Lecture Notes: Editing an Antibody Against a Tetratricopeptide Repeat Protein

The target is a bacterial tetratricopeptide repeat protein, and the binder is an antibody Fv whose heavy and light chains are marked H: and L:, each numbered sequentially from its first residue.

Target sequence: MSVAELYETGFQARCDGKYGYAKMMFESILGQEPNHADAQWQMGLIQGFEGDFDGSIATLQKVVDANPAHIHARYDLGMTQMMLGMDEEACAHFHEVLRQDPSHEKAKQQIAYCG

Starting design: VH: EVQLVESGGGLIQPGGSLRLSCAASGLTISKLGMSWVRQAPGKGLEWVSVIFDKERTRYADSVKGRFTISRDNSKNTLYLQMNSLRAEDTAVYYCARYAWFLGSWGQGTLVTVSS VL: DIQMTQSPSSLSASVGDRVTITCQASQDRVLYLNWYQQKPGKAPKLLIYDASTLQTGVPSRFSGSGSGTDFTFTISSLQPEDIATYYCQQSFSRSFTFGQGTRLEIK

Modelled complex:
Amino acid sequence: MSVAELYETGFQARCDGKYGYAKMMFESILGQEPNHADAQWQMGLIQGFEGDFDGSIATLQKVVDANPAHIHARYDLGMTQMMLGMDEEACAHFHEVLRQDPSHEKAKQQIAYCG
Amino acid sequence: EVQLVESGGGLIQPGGSLRLSCAASGLTISKLGMSWVRQAPGKGLEWVSVIFDKERTRYADSVKGRFTISRDNSKNTLYLQMNSLRAEDTAVYYCARYAWFLGSWGQGTLVTVSS
Amino acid sequence: DIQMTQSPSSLSASVGDRVTITCQASQDRVLYLNWYQQKPGKAPKLLIYDASTLQTGVPSRFSGSGSGTDFTFTISSLQPEDIATYYCQQSFSRSFTFGQGTRLEIK
């Protein structure tokens, strides 16, 4: 399967709650392209759905460090940090999302509660 | 297969103390968020407390200062220490795996606080 | 905290009816909106998470939709075994909040 086909299959599997299968697909991508930002992002999301929030934050942080323009991963990092009460770090990410995309509706809503 | 089994419920007088246990099998709770949720007779569900893998804990305002969530990793068991019990603490207490949703629920244990 | 308001508090419907339950958040901060079914004397059971994703093994007559502050839960054709109380629940780091519940009865 191509990287694109693996990604689409893995994405659908994650949306269906089939996290084991989704991880197999994204790990296959990362075996070919170790720096594939979207596959790493999806692995980070799966960690959160499985309850590994510390692992999710670590994975998503690597994505945004290597790919500063990856808005989706940055937003999801901020939301995962909010789950653990890391409000300052989360709000910094929401501010950066809005700096890059001033029309980002969800980040606008979150920043209203940053204090 | 994941199983959560609550125990330690019973009848107690106001001002008394009680410790609930939730024995887990099929998952290692030391790495995951774990939560208590209660339901007063004829009433809705109320979140009570959560513990994360970094020993971060949170409590609903209604129990803060009176209840303590903890776990014993060697026994794979979650606890809820309940002190200064009040009539309004009367409920069935459930433990659940805490992720982006409350999965894997126990069967519940009844706590009755009455003179 | 985010308050979740369910409507209606109770309803009666006939087998085969379309049933709709709504849930409204007091703030547009809901990260994940989940729906649970609780049958009498049983623990709650997750049906839907992230507004619209059916949990494995949940019948397709159940569905969910919505975003922001307004969420809807639907049973497309009510069955006798669907007698239960239904709860919405929002996930956010400071607290989980449940709606007050909707008791569903069969006429």
């Amino acid at each position: 399967m191509s990287v694109a086909e693996l990604y689409e299959t893995g994405f659908q599997a994650r949306c269906d709650g089939k996290y084991g299968y989704a991880k197999m697909m994204f790990e296959s991508i990362l075996g070919q392209e170790p720096n594939h930002a979207d596959a790493q992002w999806q692995m980070g999301l799966i960690q959160g759905f499985e309850g590994d929030f510390d692992g999710s934050i670590a994975t998503l942080q690597k994505v945004v460090d290597a790919n500063p323009a990856h808005i989706h991963a940055r937003y999801d990092l901020g939301m995962t940090q909010m789950m653990l009460g890391m409000d300052e770090e989360a709000c910094a990410h929401f501010h950066e999302v809005l700096r890059q995309d001033p029309s980002h509706e969800k980040a606008k809503q979150q920043i209203a509660y940053c204090g | 297969e994941v199983q959560l089994v609550e125990s330690g419920g019973g009848l107690i007088q106001p001002g008394g103390s009680l410790r609930l246990s939730c024995a887990a099998s099929g998952l290692t709770i030391s790495k995951l968020g774990m939560s208590w949720v209660r339901q007063a007779p004829g009433k809705g569900l109320e979140w009570v407390s959560v513990i994360f893998d970094k020993e971060r804990t949170r409590y609903a305002d209604s129990v803060k200062g009176r209840f303590t969530i903890s776990r014993d990793n060697s026994k794979n068991t979650l606890y809820l220490q309940m002190n200064s019990l009040r009539a309004e603490d009367t409920a069935v207490y459930y433990c659940a795996r805490y992720a982006w949703f409350l999965g894997s629920w126990g069967q519940g244990t009844l706590v009755t606080v009455s003179s | 905290d985010i308050q979740m308001t369910q409507s209606p508090s109770s309803l009666s419907a006939s087998v085969g009816d379309r049933v709709t339950i709504t849930c409204q958040a007091s703030q547009d901060r809901v990260l994940y909106l989940n729906w649970y079914q609780q049958k009498p004397g049983k623990a709650p059971k997750l049906l839907i998470y992230d507004a619209s994703t059916l949990q494995t093994g949940v019948p397709s007559r159940f569905s969910g939709s919505g975003s922001g502050t307004d969420f809807t839960f639907t049973i497309s054709s009510l069955q006798p075994e669907d007698i239960a109380t239904y709860y919405c629940q929002q996930s956010f780091s400071r607290s989980f909040t449940f709606g007050q519940g909707t008791r569903l009865e069969i006429k």

Everything that follows is computed: the structures come from a prediction model, and each outcome is decided by that model's interface score, not by an assay.

Round 1 brings three edits to the starting design: H:Gly33Ala in CDR-H1, L:Val30Ile in CDR-L1 and L:Ser52Asp in CDR-L2. H:Gly33 only grazes the target's Gly51, while L:Val30 and L:Ser52 have no steady contact. The complex between the target and the triple variant is predicted to bind far more tightly than the starting design, so all three edits are carried forward. H:Ala33 now shares a backbone hydrogen bond with Gly51 and touches Phe53, L:Ile30 grazes Gln110, and L:Asp52 still touches nothing steadily. The small nonpolar side chain at H:33 probably suits Phe53, but the edits came together, so none can be credited alone.

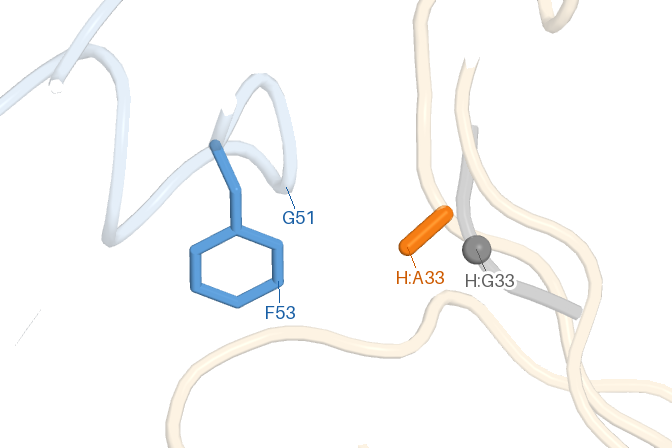
Close-up of H:Gly33Ala, with the old residue in gray, the new one in orange and the target's Gly51 and Phe53 in blue. Throughout, dashed lines are the polar contacts of just the one model drawn; the discussion ignores those that don't recur across predictions.

Round 2 adds H:Leu32Ile in CDR-H1, H:Phe52Ala in CDR-H2 and L:Arg94Asp in CDR-L3. In the incumbent, H:Leu32 lies against Gly51 and Asp52, H:Phe52 against Phe53 and Leu84, and L:Arg94 forms a salt bridge with Asp87. The triple-edited form of the binder is predicted to grip the target far less tightly, and the incumbent stays. H:Ile32 still reaches Gly51 and adds Glu50, and L:Asp94 gains a backbone hydrogen bond with Met83, but H:Ala52 has no steady contact. Losing a large aromatic side chain among nonpolar residues may be the main cost, though the three edits are not separated.

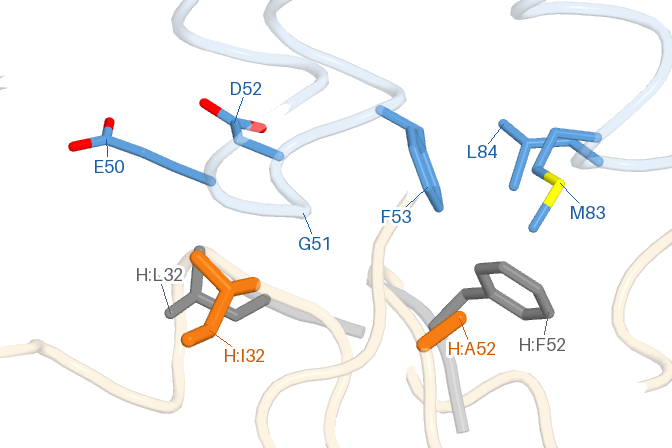
Close-up of H:Leu32Ile and H:Phe52Ala, with the target's Glu50, Gly51, Asp52, Phe53, Met83 and Leu84.

Round 3 makes a single edit, L:Leu31Asn in CDR-L1. The leucine touches three target methionines: Met79, Met82 and Met83. For the binder carrying L:Leu31Asn, the association with the target is predicted to be favored over the incumbent, so the asparagine is carried forward. It keeps only the contact with Met79. Elsewhere, H:Phe52 regains Met83, H:Trp100 regains Gly48 and L:Gln27 meets Tyr113, while L:Asp28 loses its contacts with Tyr113. A polar side chain with fewer methionine neighbors would not obviously be an improvement, and the contacts do not settle why it is one here.

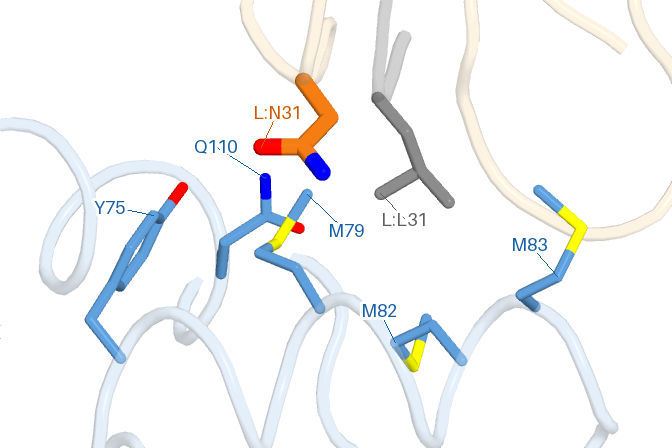
Close-up of L:Leu31Asn, with the target's Tyr75, Met79, Met82, Met83 and Gln110.

Round 4 tries H:Trp100Met in CDR-H3 with L:Phe92Thr and L:Arg94Met in CDR-L3. H:Trp100 is a hub, touching Gly48, Phe49, Phe53, Thr80 and Met83 and sharing a backbone hydrogen bond with Gly48. L:Phe92 sits on Met79 and Met82, and L:Arg94 is only loosely near Met82, Met83 and Gly85. Following these edits, the binder–target complex shows severely impaired binding in the prediction, and the incumbent stays. H:Met100 loses the hydrogen bond, Thr80 and Met83; L:Thr92 touches nothing steadily; L:Met94 gains Met83 and Leu84. The likely problem is lost aromatic bulk, at one position or both.

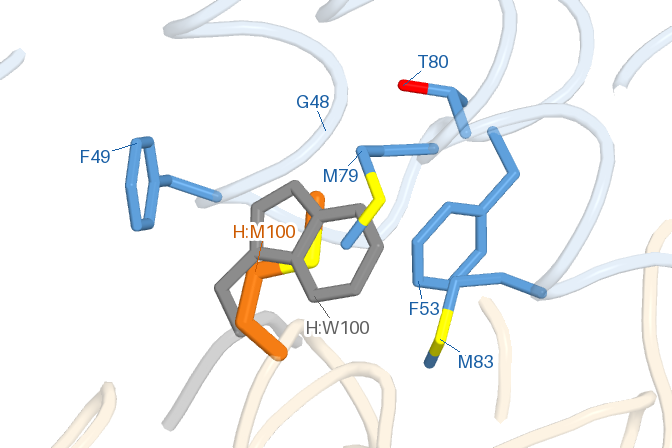
Close-up of H:Trp100Met, with the target's Gly48, Phe49, Phe53, Met79, Thr80 and Met83.

Round 5 combines H:Trp100Leu with two CDR-L1 edits, L:Arg29Tyr and L:Tyr32Asp. The tryptophan is the hub just described. L:Arg29 hydrogen-bonds Gln110 through both its backbone and its side chain and also lies against Tyr113, while L:Tyr32 rests on Phe49. The complex between the target and this variant is predicted to bind far less tightly than the incumbent, which stays. The model does not place the new residues reliably, so no replacement contacts can be read. Shrinking one aromatic and putting a charge where another met Phe49 are both plausible causes, but the round cannot apportion the loss.

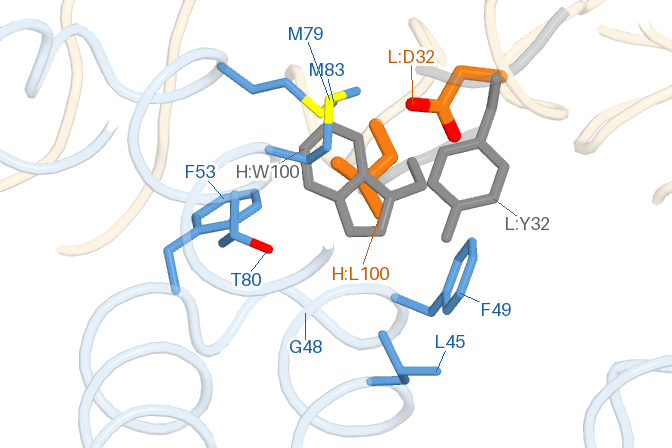
Close-up of H:Trp100Leu and L:Tyr32Asp, with the target's Leu45, Gly48, Phe49, Phe53, Met79, Thr80 and Met83.

Round 6 pairs H:Phe52Val and H:Ala99Leu, in CDR-H2 and CDR-H3, with L:Asn31Gln. H:Phe52 covers Phe53, Met83 and Leu84; H:Ala99 fits against Phe49 and Glu50; L:Asn31 touches Met79. The form of the binder with all three edits is predicted to grip the target far less tightly, and the incumbent stays. Again the predicted placement is too uncertain to describe new contacts. Valine offers less surface than phenylalanine, which may matter, but the larger residue at H:99 and the longer one at L:31 could contribute too.

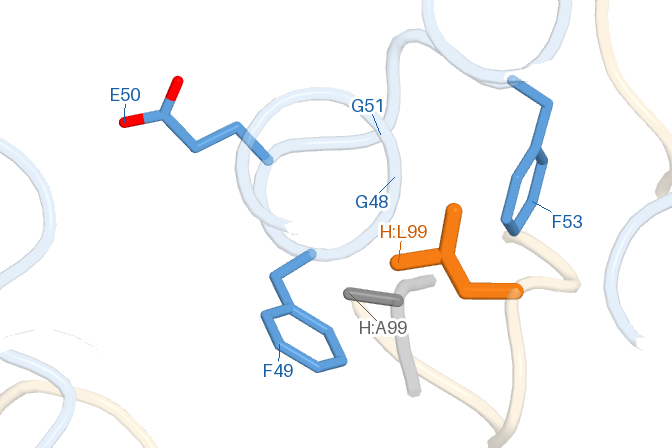
Close-up of H:Ala99Leu, with the target's Gly48, Phe49, Glu50, Gly51 and Phe53.

Round 7 isolates position 52 with H:Phe52Trp, starting from the same contacts with Phe53, Met83 and Leu84. For the binder carrying H:Phe52Trp, the association with the target is predicted to be disfavored relative to the incumbent, which stays. The tryptophan keeps Phe53 and Leu84 but loses Met83, and L:Arg29 loses its packing against Gln110. Here the ring is larger, not smaller, so the site seems to prefer phenylalanine's size as well as its aromatic character.

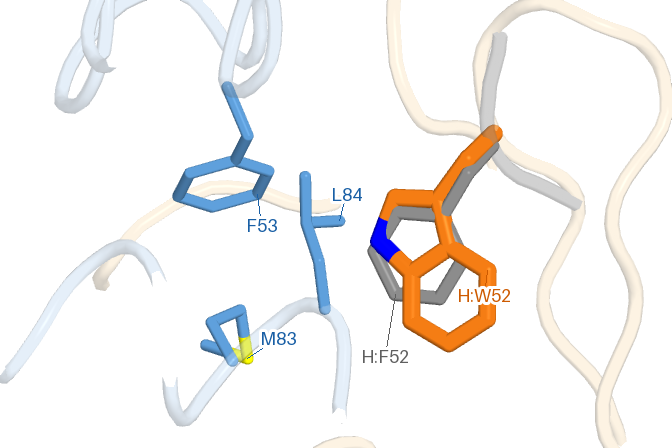
Close-up of H:Phe52Trp, with the target's Phe53, Met83 and Leu84.

Round 8 isolates L:Arg29Met, replacing the arginine that bonds to Gln110 and lies along Tyr113. Following L:Arg29Met, the binder–target complex shows impaired binding in the prediction, and the incumbent stays. L:Met29 makes no steady contact. L:Ile30 picks up Lys106 and Gln109, but L:Asn31 loses Met79 and L:Asp28 loses Gln109. Methionine cannot replace the arginine side chain's hydrogen bond, which is a likely part of the cost.

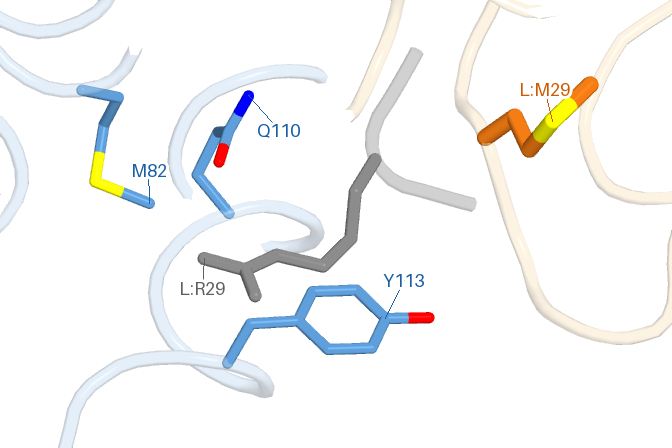
Close-up of L:Arg29Met, with the target's Met82, Gln110 and Tyr113.

Round 9 tests H:Arg97Lys and H:Phe101Met in CDR-H3 with L:Tyr32Met. H:Arg97 lies against Glu50, while H:Phe101 and L:Tyr32 both rest on Phe49. The complex between the target and this variant is predicted to bind far less tightly than the incumbent, which stays. H:Lys97 makes only loose contacts, H:Met101 still reaches Phe49, and L:Met32 reaches nothing steadily. Two aromatic partners of Phe49 are gone at once, a reasonable suspect, but the edits are not separated.

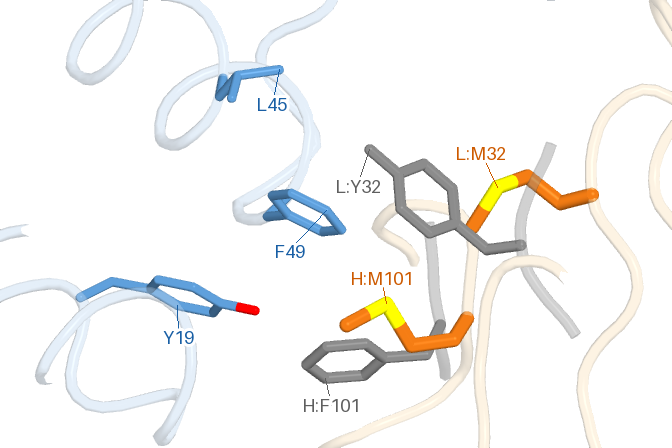
Close-up of H:Phe101Met and L:Tyr32Met, with the target's Tyr19, Leu45 and Phe49.

Round 10 makes one edit in CDR-L3, L:Phe96Tyr, where the phenylalanine touches Met83. The L:Phe96Tyr form of the binder is predicted to grip the target about as tightly as the incumbent, which is kept. The tyrosine has no steady contact with the target, so the touch on Met83 appears to be dispensable.

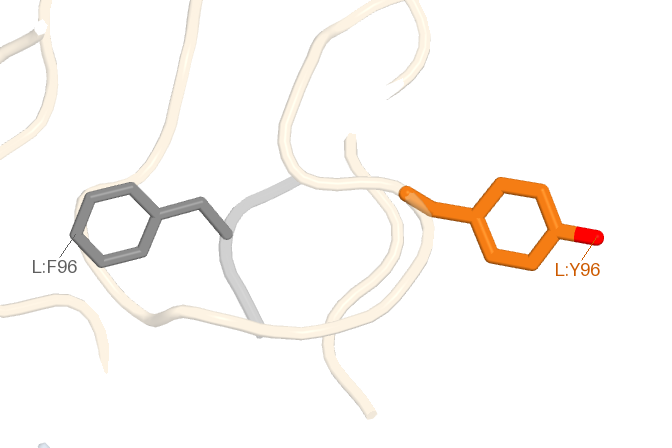
Close-up of L:Phe96Tyr, with the old binder laid onto the new pose and no target residue close enough to be drawn.

Round 11 turns to CDR-H2 with H:Asp53Lys. The aspartate sits near the target's Asp54, two like charges side by side. For the binder carrying H:Asp53Lys, the association with the target is predicted to be roughly on par with the incumbent, which is kept. The lysine lies against Asp54. Reversing the charge looks favorable on paper, yet the contacts do not show why it brings no clear gain.

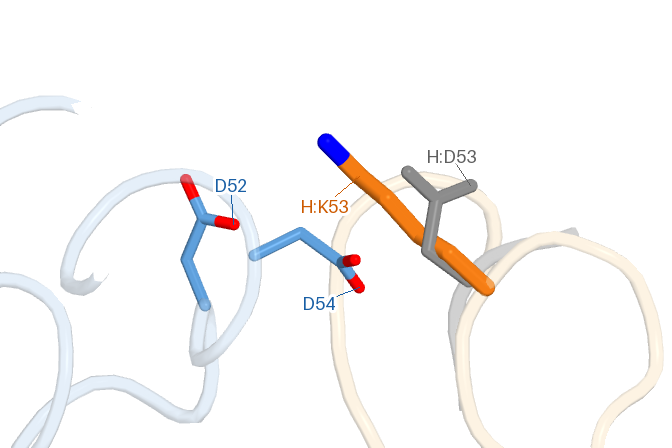
Close-up of H:Asp53Lys, with the target's Asp52 and Asp54.

Round 12 puts an aromatic at the same place, H:Asp53Tyr, again replacing the aspartate beside Asp54. Following H:Asp53Tyr, the binder–target complex shows nearly unchanged binding in the prediction, and the incumbent is kept. The tyrosine also lies against Asp54. Removing the like charge evidently does not shift the prediction much.

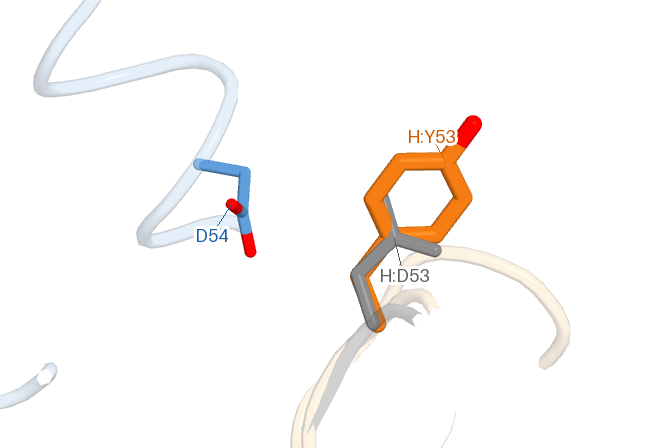
Close-up of H:Asp53Tyr, with the target's Asp54.

Round 13 combines H:Asp53Tyr with H:Phe101Arg and L:Tyr32Ile, so both aromatics on Phe49 change again. The complex between the target and this variant is predicted to bind far less tightly than the incumbent, which stays. H:Tyr53 meets Asp54 as before, H:Arg101 hydrogen-bonds the backbone of Phe49, and L:Ile32 has no steady contact. Since H:Asp53Tyr alone is tolerated, suspicion falls on the other two edits, probably through lost aromatic contact with Phe49.

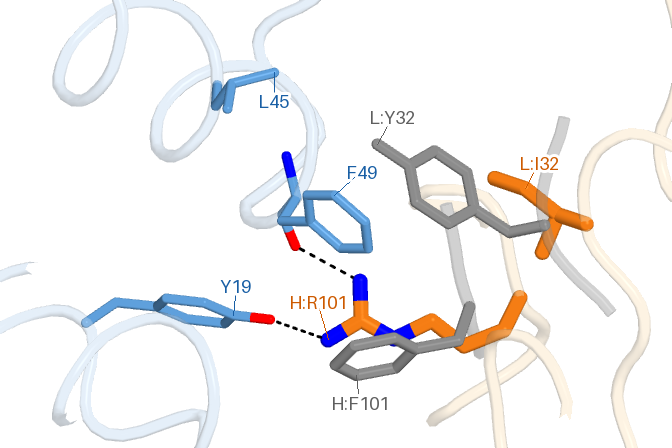
Close-up of H:Phe101Arg and L:Tyr32Ile, with the target's Tyr19, Leu45 and Phe49.

Round 14 brings H:Ala33Val, H:Phe52Leu and, in CDR-L2, L:Leu54Tyr. H:Ala33 has its backbone bond to Gly51 and its contact with Phe53, H:Phe52 covers Phe53, Met83 and Leu84, and L:Leu54 only grazes Cys15. The triple-edited form of the binder is predicted to grip the target far less tightly, and the incumbent stays. H:Val33 keeps Phe53 but loses the backbone bond, H:Leu52 keeps only Met83, and L:Tyr54 still grazes Cys15. Leucine lacks the aromatic ring, a likely contributor, though the added bulk at H:33 may also count.

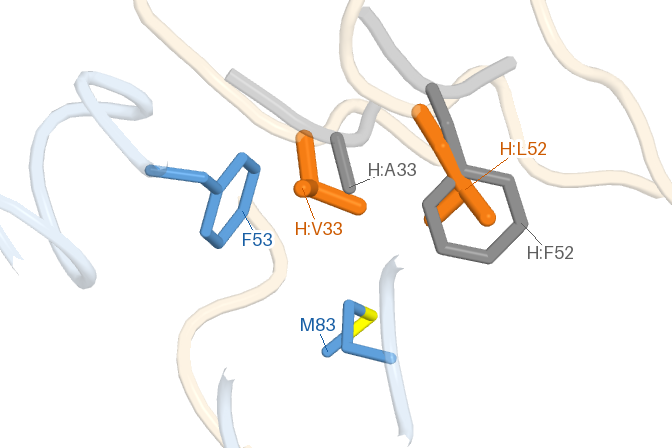
Close-up of H:Phe52Leu and H:Ala33Val, with the old binder laid onto the new pose and the target's Phe53 and Met83.

Round 15 joins H:Tyr98Val and H:Phe101Ala in CDR-H3 with L:Arg29Ile. H:Tyr98 touches Met83, H:Phe101 touches Phe49, and L:Arg29 holds Gln110 and Tyr113. For the binder carrying these edits, the association with the target is predicted to be strongly disfavored relative to the incumbent, which stays. H:Val98 only grazes Phe53, and H:Ala101 and L:Ile29 have no steady contact. L:Arg29Met was already costly alone, so losing the arginine's polar contacts probably contributes here too; the shares of the others are unknown.

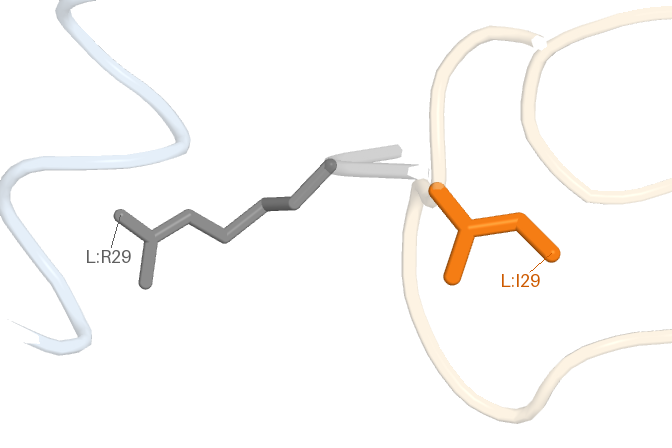
Close-up of L:Arg29Ile, with the old binder laid onto the new pose and no target residue close enough to be drawn.

Round 16 returns to CDR-H2 with H:Asp53Asn, which removes the charge beside Asp54 while nearly keeping the side chain's size. Following H:Asp53Asn, the binder–target complex shows essentially unchanged binding in the prediction, and the incumbent is kept. The asparagine lies against Asp54, and this position again seems indifferent to charge.

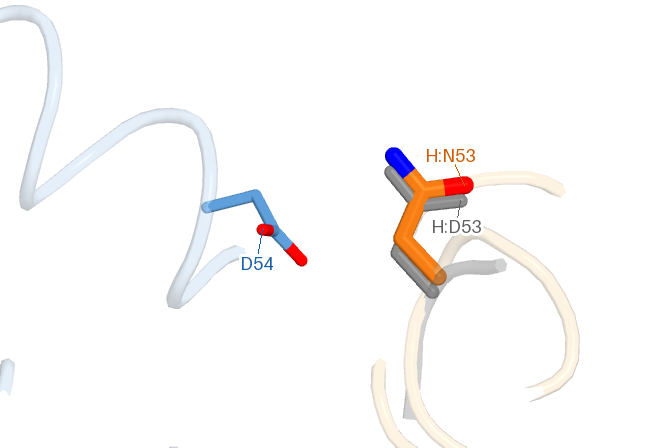
Close-up of H:Asp53Asn, with the target's Asp54.

Round 17 isolates H:Tyr98Asn in CDR-H3, replacing the tyrosine that touches Met83. The complex between the target and the H:Tyr98Asn variant is predicted to bind about as tightly as the incumbent, which is kept. The asparagine only grazes Gly51 and Phe53, so the tyrosine's contact with Met83 seems to add little.

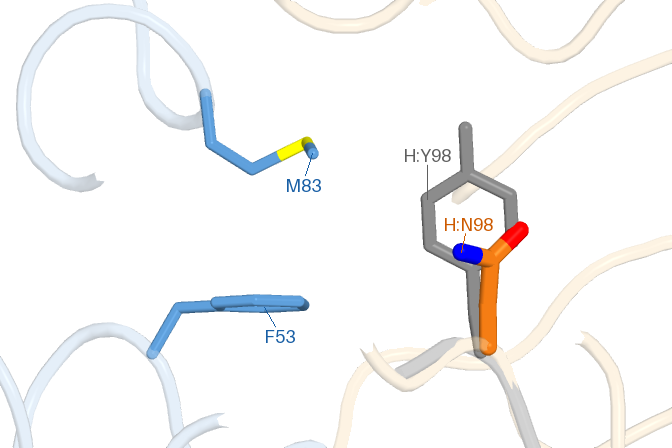
Close-up of H:Tyr98Asn, with the target's Phe53 and Met83.

The best design overall is therefore the one reached in round 3, carrying H:Gly33Ala, L:Val30Ile, L:Ser52Asp and L:Leu31Asn. It is predicted to bind far more tightly than the starting design.

Final design: VH: EVQLVESGGGLIQPGGSLRLSCAASGLTISKLAMSWVRQAPGKGLEWVSVIFDKERTRYADSVKGRFTISRDNSKNTLYLQMNSLRAEDTAVYYCARYAWFLGSWGQGTLVTVSS VL: DIQMTQSPSSLSASVGDRVTITCQASQDRINYLNWYQQKPGKAPKLLIYDADTLQTGVPSRFSGSGSGTDFTFTISSLQPEDIATYYCQQSFSRSFTFGQGTRLEIK

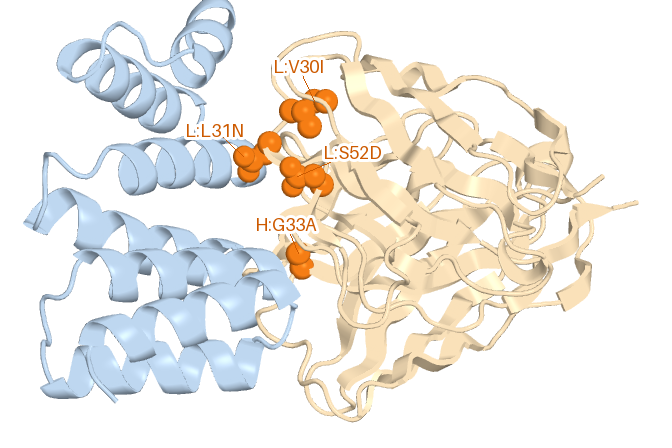
The whole final complex, with the target in pale blue, the binder in pale orange and the side chains that differ from the start as orange spheres.

What does this target want from a binder? The predictions favor phenylalanine at H:52, set against Phe53, Met83 and Leu84: tryptophan alone is worse, and alanine, valine and leucine appear only in variants that fare far worse. They favor arginine at L:29, where methionine alone is costly, to bond with Gln110 and lie along Tyr113. They also favor keeping the aromatics H:Trp100, H:Phe101 and L:Tyr32 around Phe49, and L:Phe92 on Met79 and Met82, though these were changed only in company, so their individual weight is unproven. Small alanines at H:33 and H:99 are sensible to keep, with the same doubt. At L:31, asparagine is favored over leucine, for reasons the contacts leave open. H:53 accepts acidic, basic, aromatic or neutral polar residues, while L:Phe96Tyr and H:Tyr98Asn are tolerated, so these places offer freedom but no demonstrated gain. What to avoid, on these predictions, is trimming the aromatic core or giving up the arginine at L:29.